Mutating a minibinder against a bacterial HotDog ACOT-type domain-containing protein

The target, a bacterial HotDog ACOT-type domain-containing protein or one domain of it: MALEALKTCRLIKSEDLNHHGTLFAGRCAEWFVESGFIAVAAKLDPRTVVCLKIHGMEFLHPVTLGSVLTFESRIVATGRSTIVVYVKSFESKTPDRIYSDGFITFCHVDEHTHACPHGLSASPETPEEIELNLAAKELLARRKKA

The starting minibinder: SDEFAELVDPDMTKEEFLDIVEGNPNAVQMDLGDVAFAASKNYVYRYSDGRLYRYRAEDVDKVENPYADLLRAILPIFRRYGR

Computed backbone of the complex, before any changes:
């Protein structure tokens, strides 16, 4: 069974652009995190989910006015209270050309913002899904040792 | 130049920065490889080139360096999605 993916799309408008006429990295970062949050909020009450860390998110080419940027997000690994989402973005006309990608670690919390179990799991099947799961588990293991 | 940045540590490894932020439950961290950020209620931190800089949250909108758009983005991310 493949890891479930959710998609969101953004039309690039003049307000999204820096003085060079390309998409602000900060605007992309906000959309990137929102996309990751939505993947978790589709399964848990959004009030019980907090972001801990964003990993990666290199901007691999410029994106300009009038482009449509698609963000694809999926839960790729879980700990007891932690949830790792992989997000990739690409211009919708060229889906094979990644604009940015990375991982986001979220945590499930109670009313007092203490970590608590969520009961979710990820079941990777394809080689790509397995690679993402292993990369995400390495990030979780590093955080646990910290 | 960046008149709003306070140099907090002139000689820090990236691993040292990440460990400090991991220990702070009231911060959101963004690790972009060559540069990393963390946001908390009153401060934004930028780690780059072995150095740790700090910005007051209220000054971030005034910053005019290459990091400015990411500095401005991490505050709303912290406020909306952080602990």
């Amino acid at each position: 069974m493949a890891l479930e993916a959710l998609k969101t799309c953004r039309l690039i408008k003049s307000e999204d652009l820096n003085h060079h006429g390309t998409l602000f990295a900060g605007r992309c970062a906000e959309w990137f995190v929102e996309s990751g949050f939505i993947a978790v909020a589709a399964k848990l009450d959004p009030r019980t989910v907090v972001c801990l860390k964003i990993h990666g998110m290199e901007f691999l080419h410029p994106v300009t006015l009038g482009s449509v940027l698609t963000f694809e997000s999926r839960i790729v690994a879980t700990g007891r209270s932690t949830i790792v989402v992989y997000v990739k973005s690409f211009e919708s006309k060229t889906p094979d050309r990644i604009y940015s990608d990375g991982f986001i670690t979220f945590c499930h919390v109670d009313e007092h913002t203490h970590a608590c179990p969520h009961g979710l799991s990820a079941s990777p099947e394809t080689p790509e899904e397995i690679e993402l799961n292993l990369a995400a588990k390495e990030l979780l293991a590093r955080r646990k040792k910290a | 130049s960046d008149e709003f940045a306070e140099l907090v540590d002139p000689d820090m490894t990236k691993e040292e920065f990440l460990d400090i932020v991991e220990g702070n439950p009231n911060a959101v961290q963004m690790d972009l490889g060559d540069v990393a950020f963390a946001a908390s209620k009153n401060y934004v931190y930028r780690y780059s080139d072995g150095r740790l800089y700090r910005y007051r949250a209220e000054d971030v909108d005034k910053v005019e360096n290459p990091y400015a758009d990411l500095l401005r983005a991490i505050l709303p991310i912290f406020r909306r999605y952080g602990r």

Every structure here was predicted, and every binding outcome was inferred from those models rather than measured.

The binder mutant D31W+Y81F ranked lower than the starting design. On helix 3, F81 lacked the tyrosine hydroxyl but still lay against target V33, E34 and F37. On strand 1, W31 leaned on target K53 and kept the backbone hydrogen bond to target I54, while losing the one to G56. Either mutation could have been responsible.

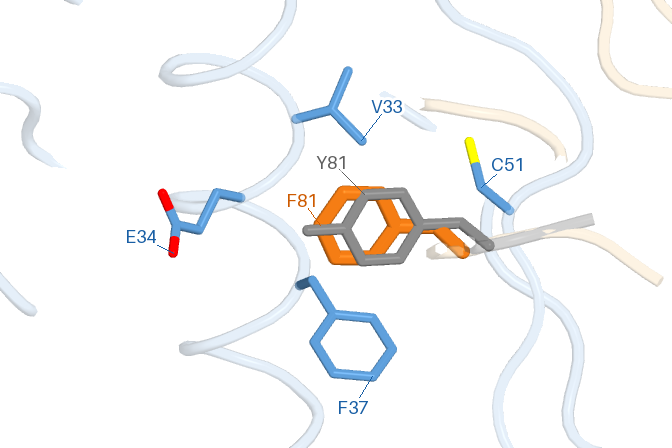
Y81F beside target V33, E34, F37 and C51, with the old side chain gray, the new one orange and target residues blue. Each close-up shows one of several predicted models, with close polar atoms joined by dashes; the text counts only contacts that most of the models share.

V28W+Q29W came out far behind the starting design in the prediction. On strand 1, V28 had rested on target C51, and Q29 had paired its backbone with target L52 and I54. The pose shifted, putting W28 against target I54 and M57 and pairing W29 with M57. The two bulky rings probably could not fit the original strand pairing.

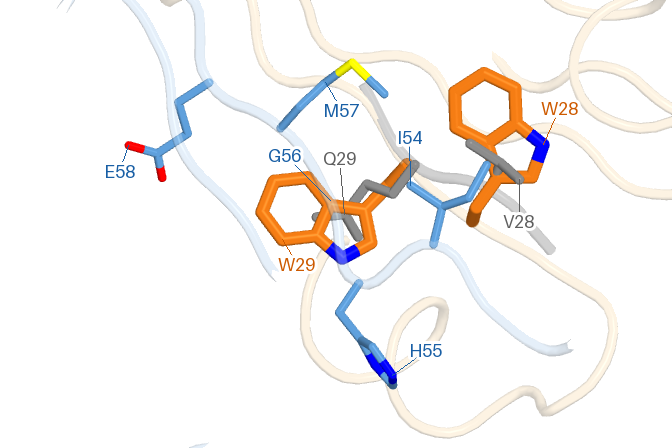
V28W+Q29W with target I54, H55, G56, M57 and E58, the old binder overlaid on the new pose.

Y81H ranked below the starting design. Histidine kept the backbone hydrogen bond to target C51 and the contacts with target V33 and F37, but no longer reached E34. The smaller, more polar ring presumably covered this face of the target helix less well.

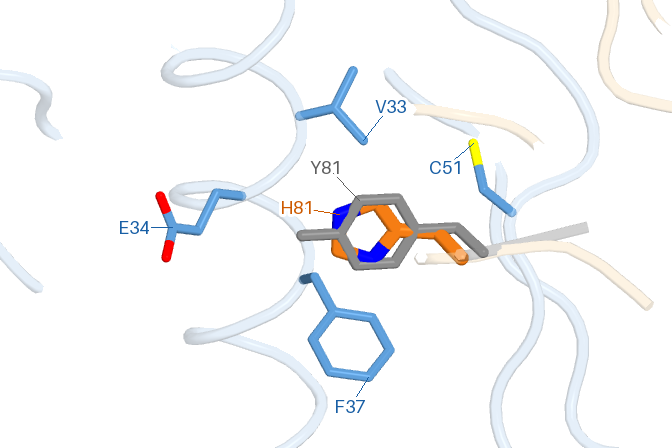
Y81H with target V33, E34, F37 and C51.

D19V came out about level with the starting design and was not kept. On helix 1, D19 had made no consistent contact, and valine only grazed target A146, which suggested a peripheral position.

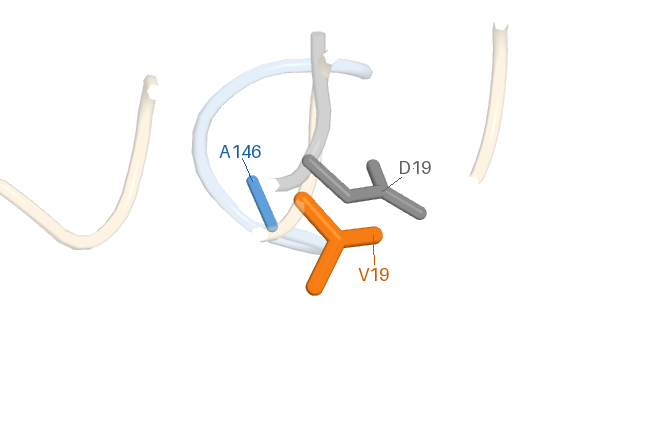
D19V near target A146.

The prediction put D19I+E22L+R83P behind the starting design. Position 19 stayed off the interface. On helix 1, neutral L22 gave up the glutamate's salt bridges to target K53 and R143 and touched target A146 instead. At the binder's C-terminus, R83 had rested on target V50 and T113, whereas proline only brushed V50, C51 and L52. Lost charge pairing and looser terminal packing were both plausible costs.

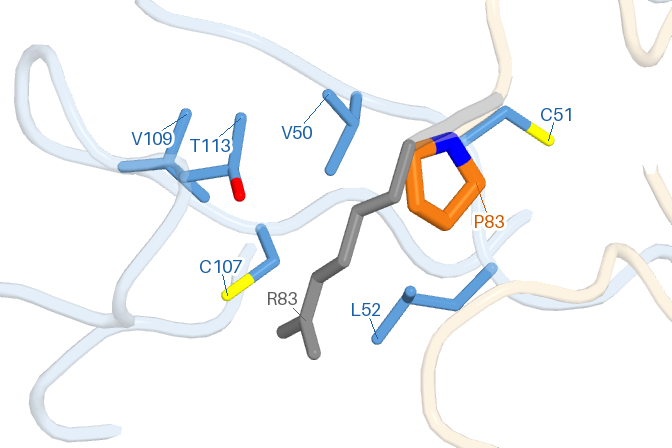
R83P with target V50, C51, L52, C107, V109 and T113.

E6D ranked higher than the starting design and became the running best. This shortened an acidic side chain in a binder loop, where neither version made steady contact with the target. Elsewhere, binder E22 lost its salt bridge to target K53. The contacts did not explain the gain.

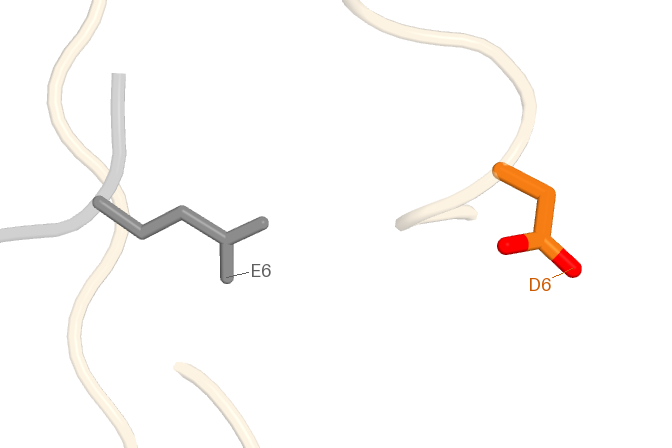
E6D, with the old binder overlaid on the new pose and no target residue near enough to draw.

E22W+A27Y+M30L fell far behind the running best. W22 spread over target K53, H55, T105 and R143 but could not keep the salt bridge to R143. Loop residue Y27, like alanine, only skimmed target C51 and L52, and L30 on strand 1 held target I54 but lost M57. On helix 3, binder D69 also lost its hydrogen bonds to the backbone of target A25 and G26, so the disturbance seemed to extend well beyond the mutated sites.

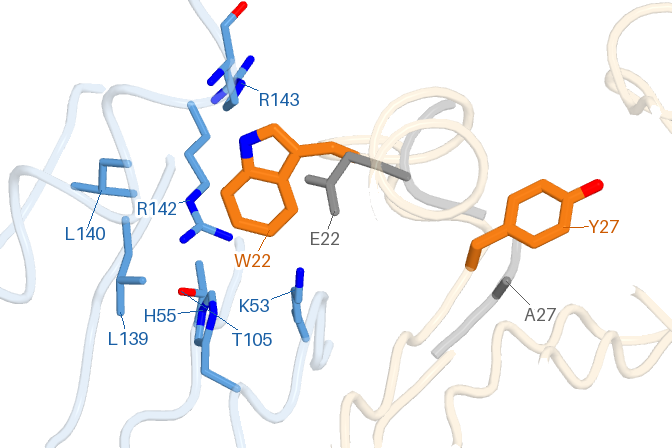
E22W+A27Y with target residues including K53, H55, T105 and R143.

A27V+Q29E+Y43F ranked far lower than the running best. E29 preserved the strand pairing and formed a salt bridge with target K53, as did binder D31. V27 remained at the edge of target C51 and L52, and F43 on strand 3 stayed off the interface. The new charge pairs looked favorable, and the contacts left the drop unexplained.

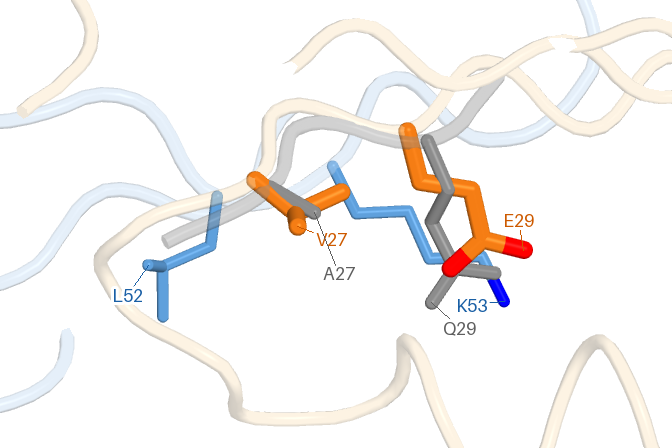
A27V+Q29E with target L52 and K53.

On its own, A27F came out far behind. Phenylalanine touched target C51 and L52 as lightly as alanine had. Binder E22 and P25 gained contacts, but Q29 lost its hydrogen bond to target K53 and binder L70 came off target A25. This suggested that the loop needed a small residue at 27 to seat the binder, a reading consistent with the tyrosine and valine mutants.

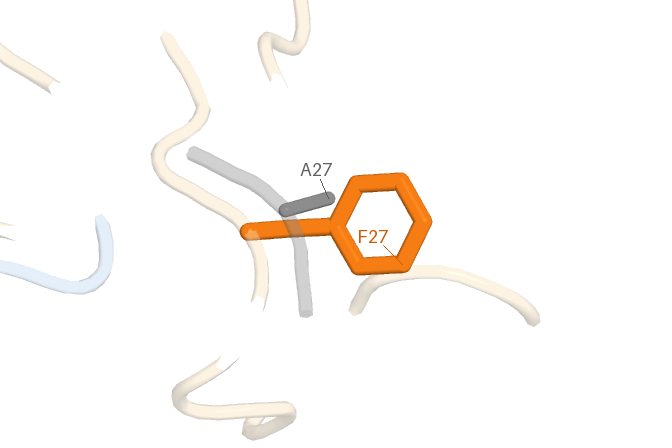
A27F, with no target residue near enough to draw.

E22T+D31F+I77M ranked far below the running best. The prediction could not place it reliably, so new contacts could not be read. It had removed the charge that paired with target R143, put an aromatic ring on the pairing strand, and replaced the helix 3 isoleucine that sat against target A29, E30 and V33. These effects could not be separated.

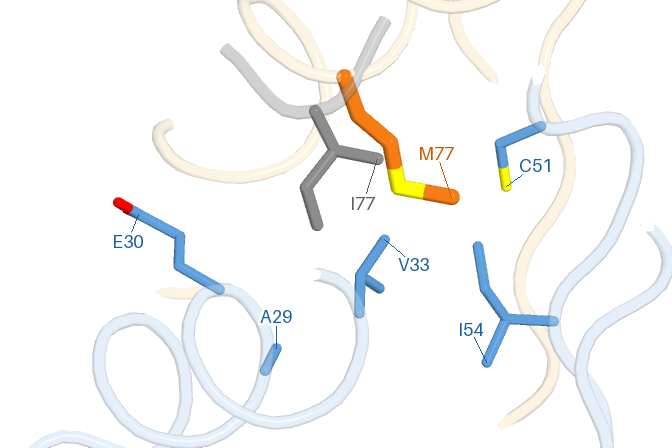
I77M laid onto the earlier pose, with target A29, E30, V33, C51 and I54.

D31R+D69S+I77E also came out far behind, and its position on the target was uncertain. D31 had paired with the target strand, and D69 had hydrogen-bonded to the backbone of target A25 and G26, which a short serine might not reach. In the old pose, E77 would have put an acid on a largely nonpolar patch beside target E30, a likely mismatch.

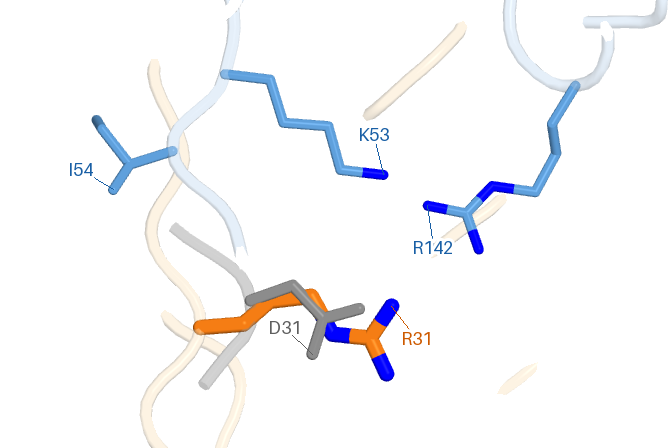
D31R laid onto the earlier pose, with target K53, I54 and R142.

V28A+Q29R+L32N ranked far lower and gave no trustworthy model of the complex. V28 and loop residue L32 had supplied nonpolar contacts to target C51 and M57 at either end of strand 1. Shrinking one and making the other polar may have loosened the strand, while R29 would have faced the like charge of target K53.

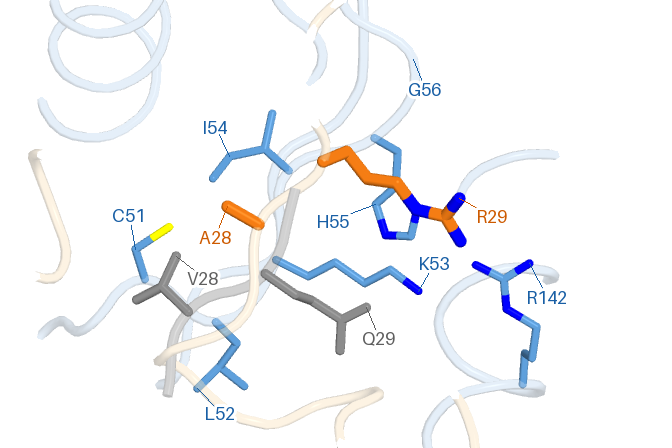
V28A+Q29R laid onto the earlier pose, with target C51 through G56 and R142.

The prediction placed L70I+Y81L far behind the running best. I70 kept target A25 but lost F59. L81 retained target F37 and the backbone bond to C51 but left V33 and E34. Between them, binder I77 lost target A29 and E30, suggesting that helix 3 fitted less closely along much of its length.

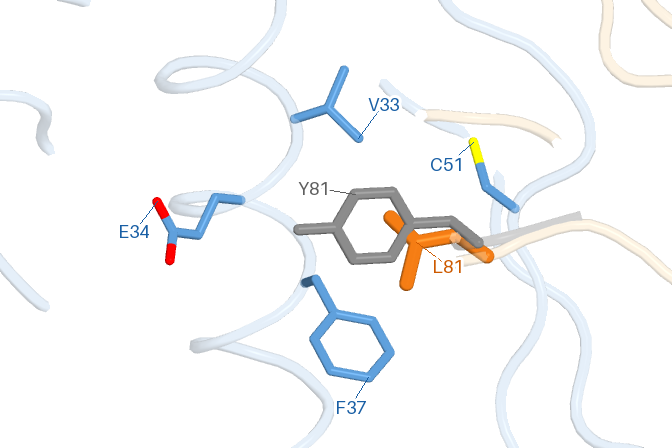
Y81L with target V33, E34, F37 and C51.

R56P+P76S came out ahead, and both mutations joined E6D in the running best. On helix 3, P76 had only grazed target E30, whereas serine hydrogen-bonded to it, and binder R80 gave up its salt bridge to that glutamate. Binder E22 regained its salt bridge to target K53, while M30 left target M57. A hydroxyl suits a neighboring carboxylate, and removing proline may have relaxed the helix. Binder position 56, on strand 4, made no steady contact either way, though an indirect contribution remained possible.

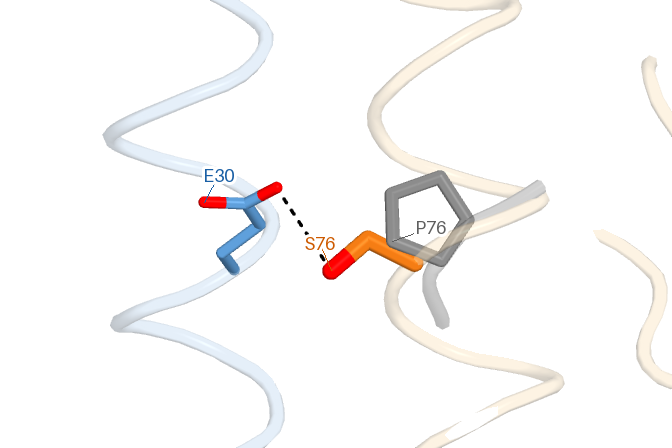
P76S with target E30.

L18V+E22D+A36V ranked higher than the running best, and all three mutations were carried forward. The shorter D22 kept the salt bridges to target K53 and R143 and added a backbone hydrogen bond with R143. Nearby on helix 1, V18 just reached target K53, while V36 on strand 2 stayed off the interface. Binder R83 lost its contacts with target R47 and V50. A better fit of the acid to the two basic residues was plausible, but E22D was not tested alone.

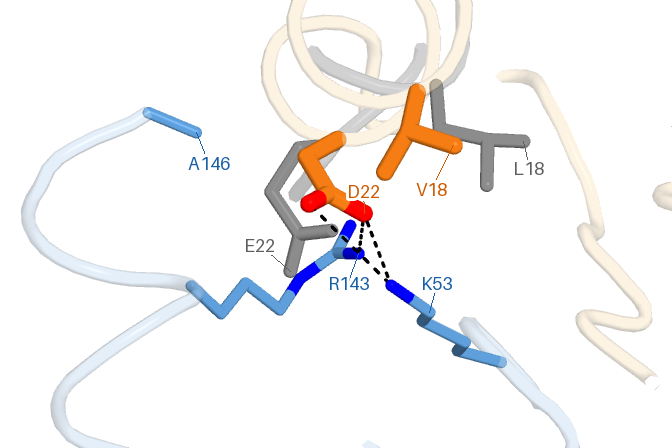
L18V+E22D with target K53, R143 and A146.

M30S+A73Y+R83L came out far behind the new running best, with no dependable placement on the target. M30 had covered target I54, and R83 had touched target T113. On helix 3, A73 had sat directly against target G26, where a tyrosine would probably be crowded. That crowding and the loss of nonpolar surface at 30 were both candidate causes.

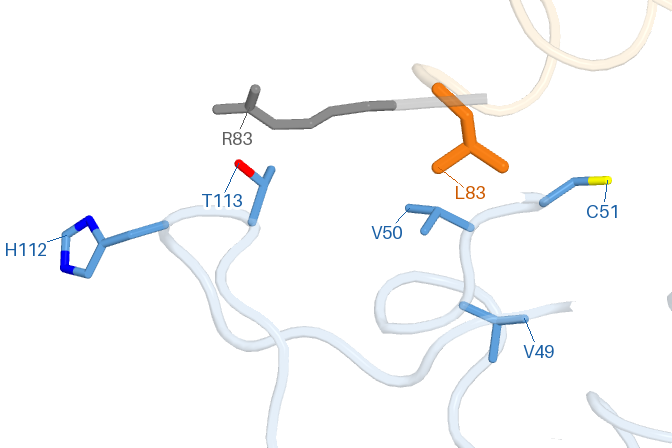
R83L with target V49, V50, C51, H112 and T113.

Q29A+Y81M ranked lower. A29 kept the backbone pairing but lost glutamine's hydrogen bond and packing with target K53. M81 reached the same target residues as tyrosine, although a flexible chain may cover them less well than a ring. Binder D22 also lost its salt bridge to target R143, and binder S76 its hydrogen bond to target E30. A new salt bridge from binder D31 to target K53 apparently did not compensate.

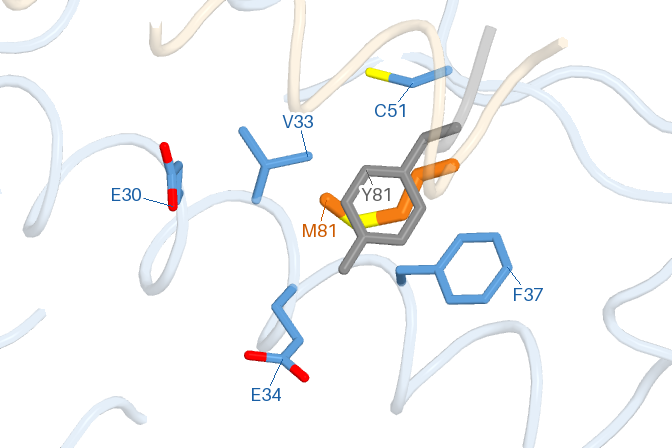
Y81M with target E30, V33, E34, F37 and C51.

Y81R came out behind in the prediction. Arginine left target V33, E34 and F37 to lie against V50, with a hydrogen bond to the C51 backbone. Binder I77 also lost target A29 and E30. A charged chain seemed a poor substitute for the ring on this mostly nonpolar patch, even with target E34 nearby.

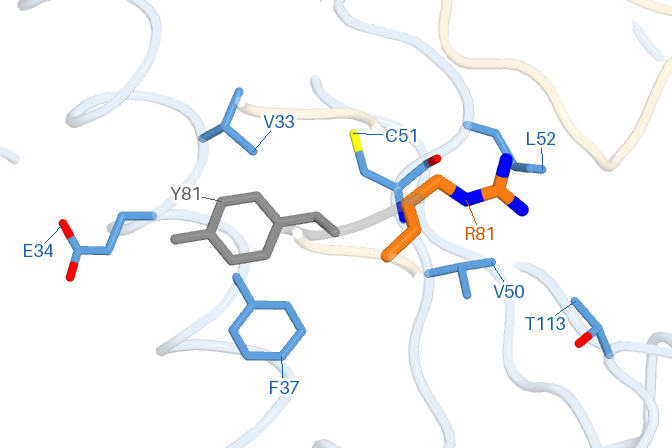
Y81R with target residues including V33, E34, F37, V50 and C51.

V28Y+Q29V ranked far lower than the running best. Y28 touched target L52 as well as C51. V29 still lay against target K53 but lost the hydrogen bond to it, along with the backbone pairing to target L52. Binder D22 lost its salt bridge to target R143. The added packing apparently could not offset the missing polar bonds.

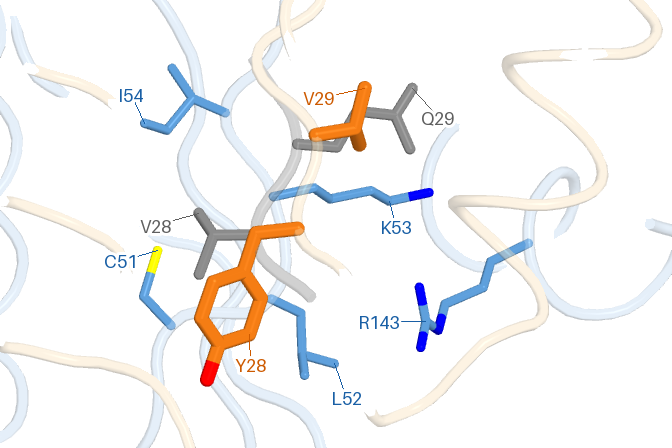
V28Y+Q29V with target C51, L52, K53, I54 and R143.

The best design overall was E6D+L18V+E22D+A36V+R56P+P76S, which ranked far higher than the start and had a confidently predicted interface: SDEFADLVDPDMTKEEFVDIVDGNPNAVQMDLGDVVFAASKNYVYRYSDGRLYRYPAEDVDKVENPYADLLRAILSIFRRYGR

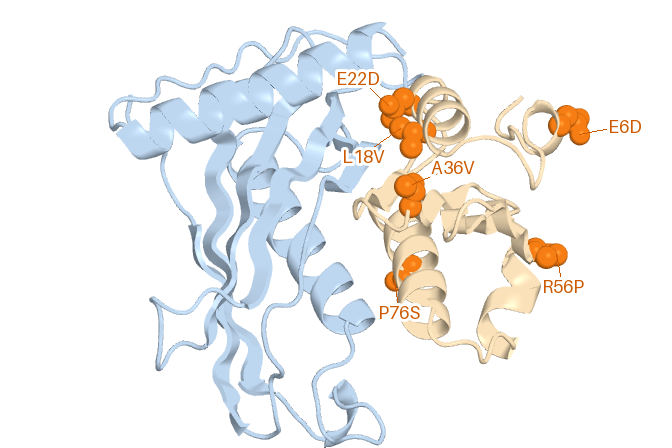
The final complex, with the target pale blue, the binder pale orange and side chains that differ from the start as orange spheres.

The predictions favored a binder that met this target with a strand and a helix. On strand 1, Q29 and D31 paired through their backbones with target L52, I54 and G56, and the glutamine also hydrogen-bonded to target K53. Moderately sized nonpolar side chains at binder 28, 30 and 32 covered target C51, I54 and M57. On helix 3, the favored pattern was aspartate at 69 for the backbone of target A25 and G26, leucine at 70 against A25, a small residue at 73 against G26, serine at 76 for E30, and isoleucine at 77 over A29, E30 and V33. Most of these preferences came from combined mutations and were therefore tentative. Tyrosine at binder 81, over target V33, E34 and F37, had more direct support, since histidine and arginine each ranked lower alone. On helix 1, the best designs kept an acid at 22 facing target K53 and R143.

The predictions disfavored bulk at binder 27, and mutants that put large aromatics on strand 1, removed the charge at 22 or replaced Y81 all ranked lower. Extra salt bridges to target K53 were no guarantee of better predicted binding. The mutants that came out ahead left the central strand and helix contacts largely in place and changed residues around or away from them.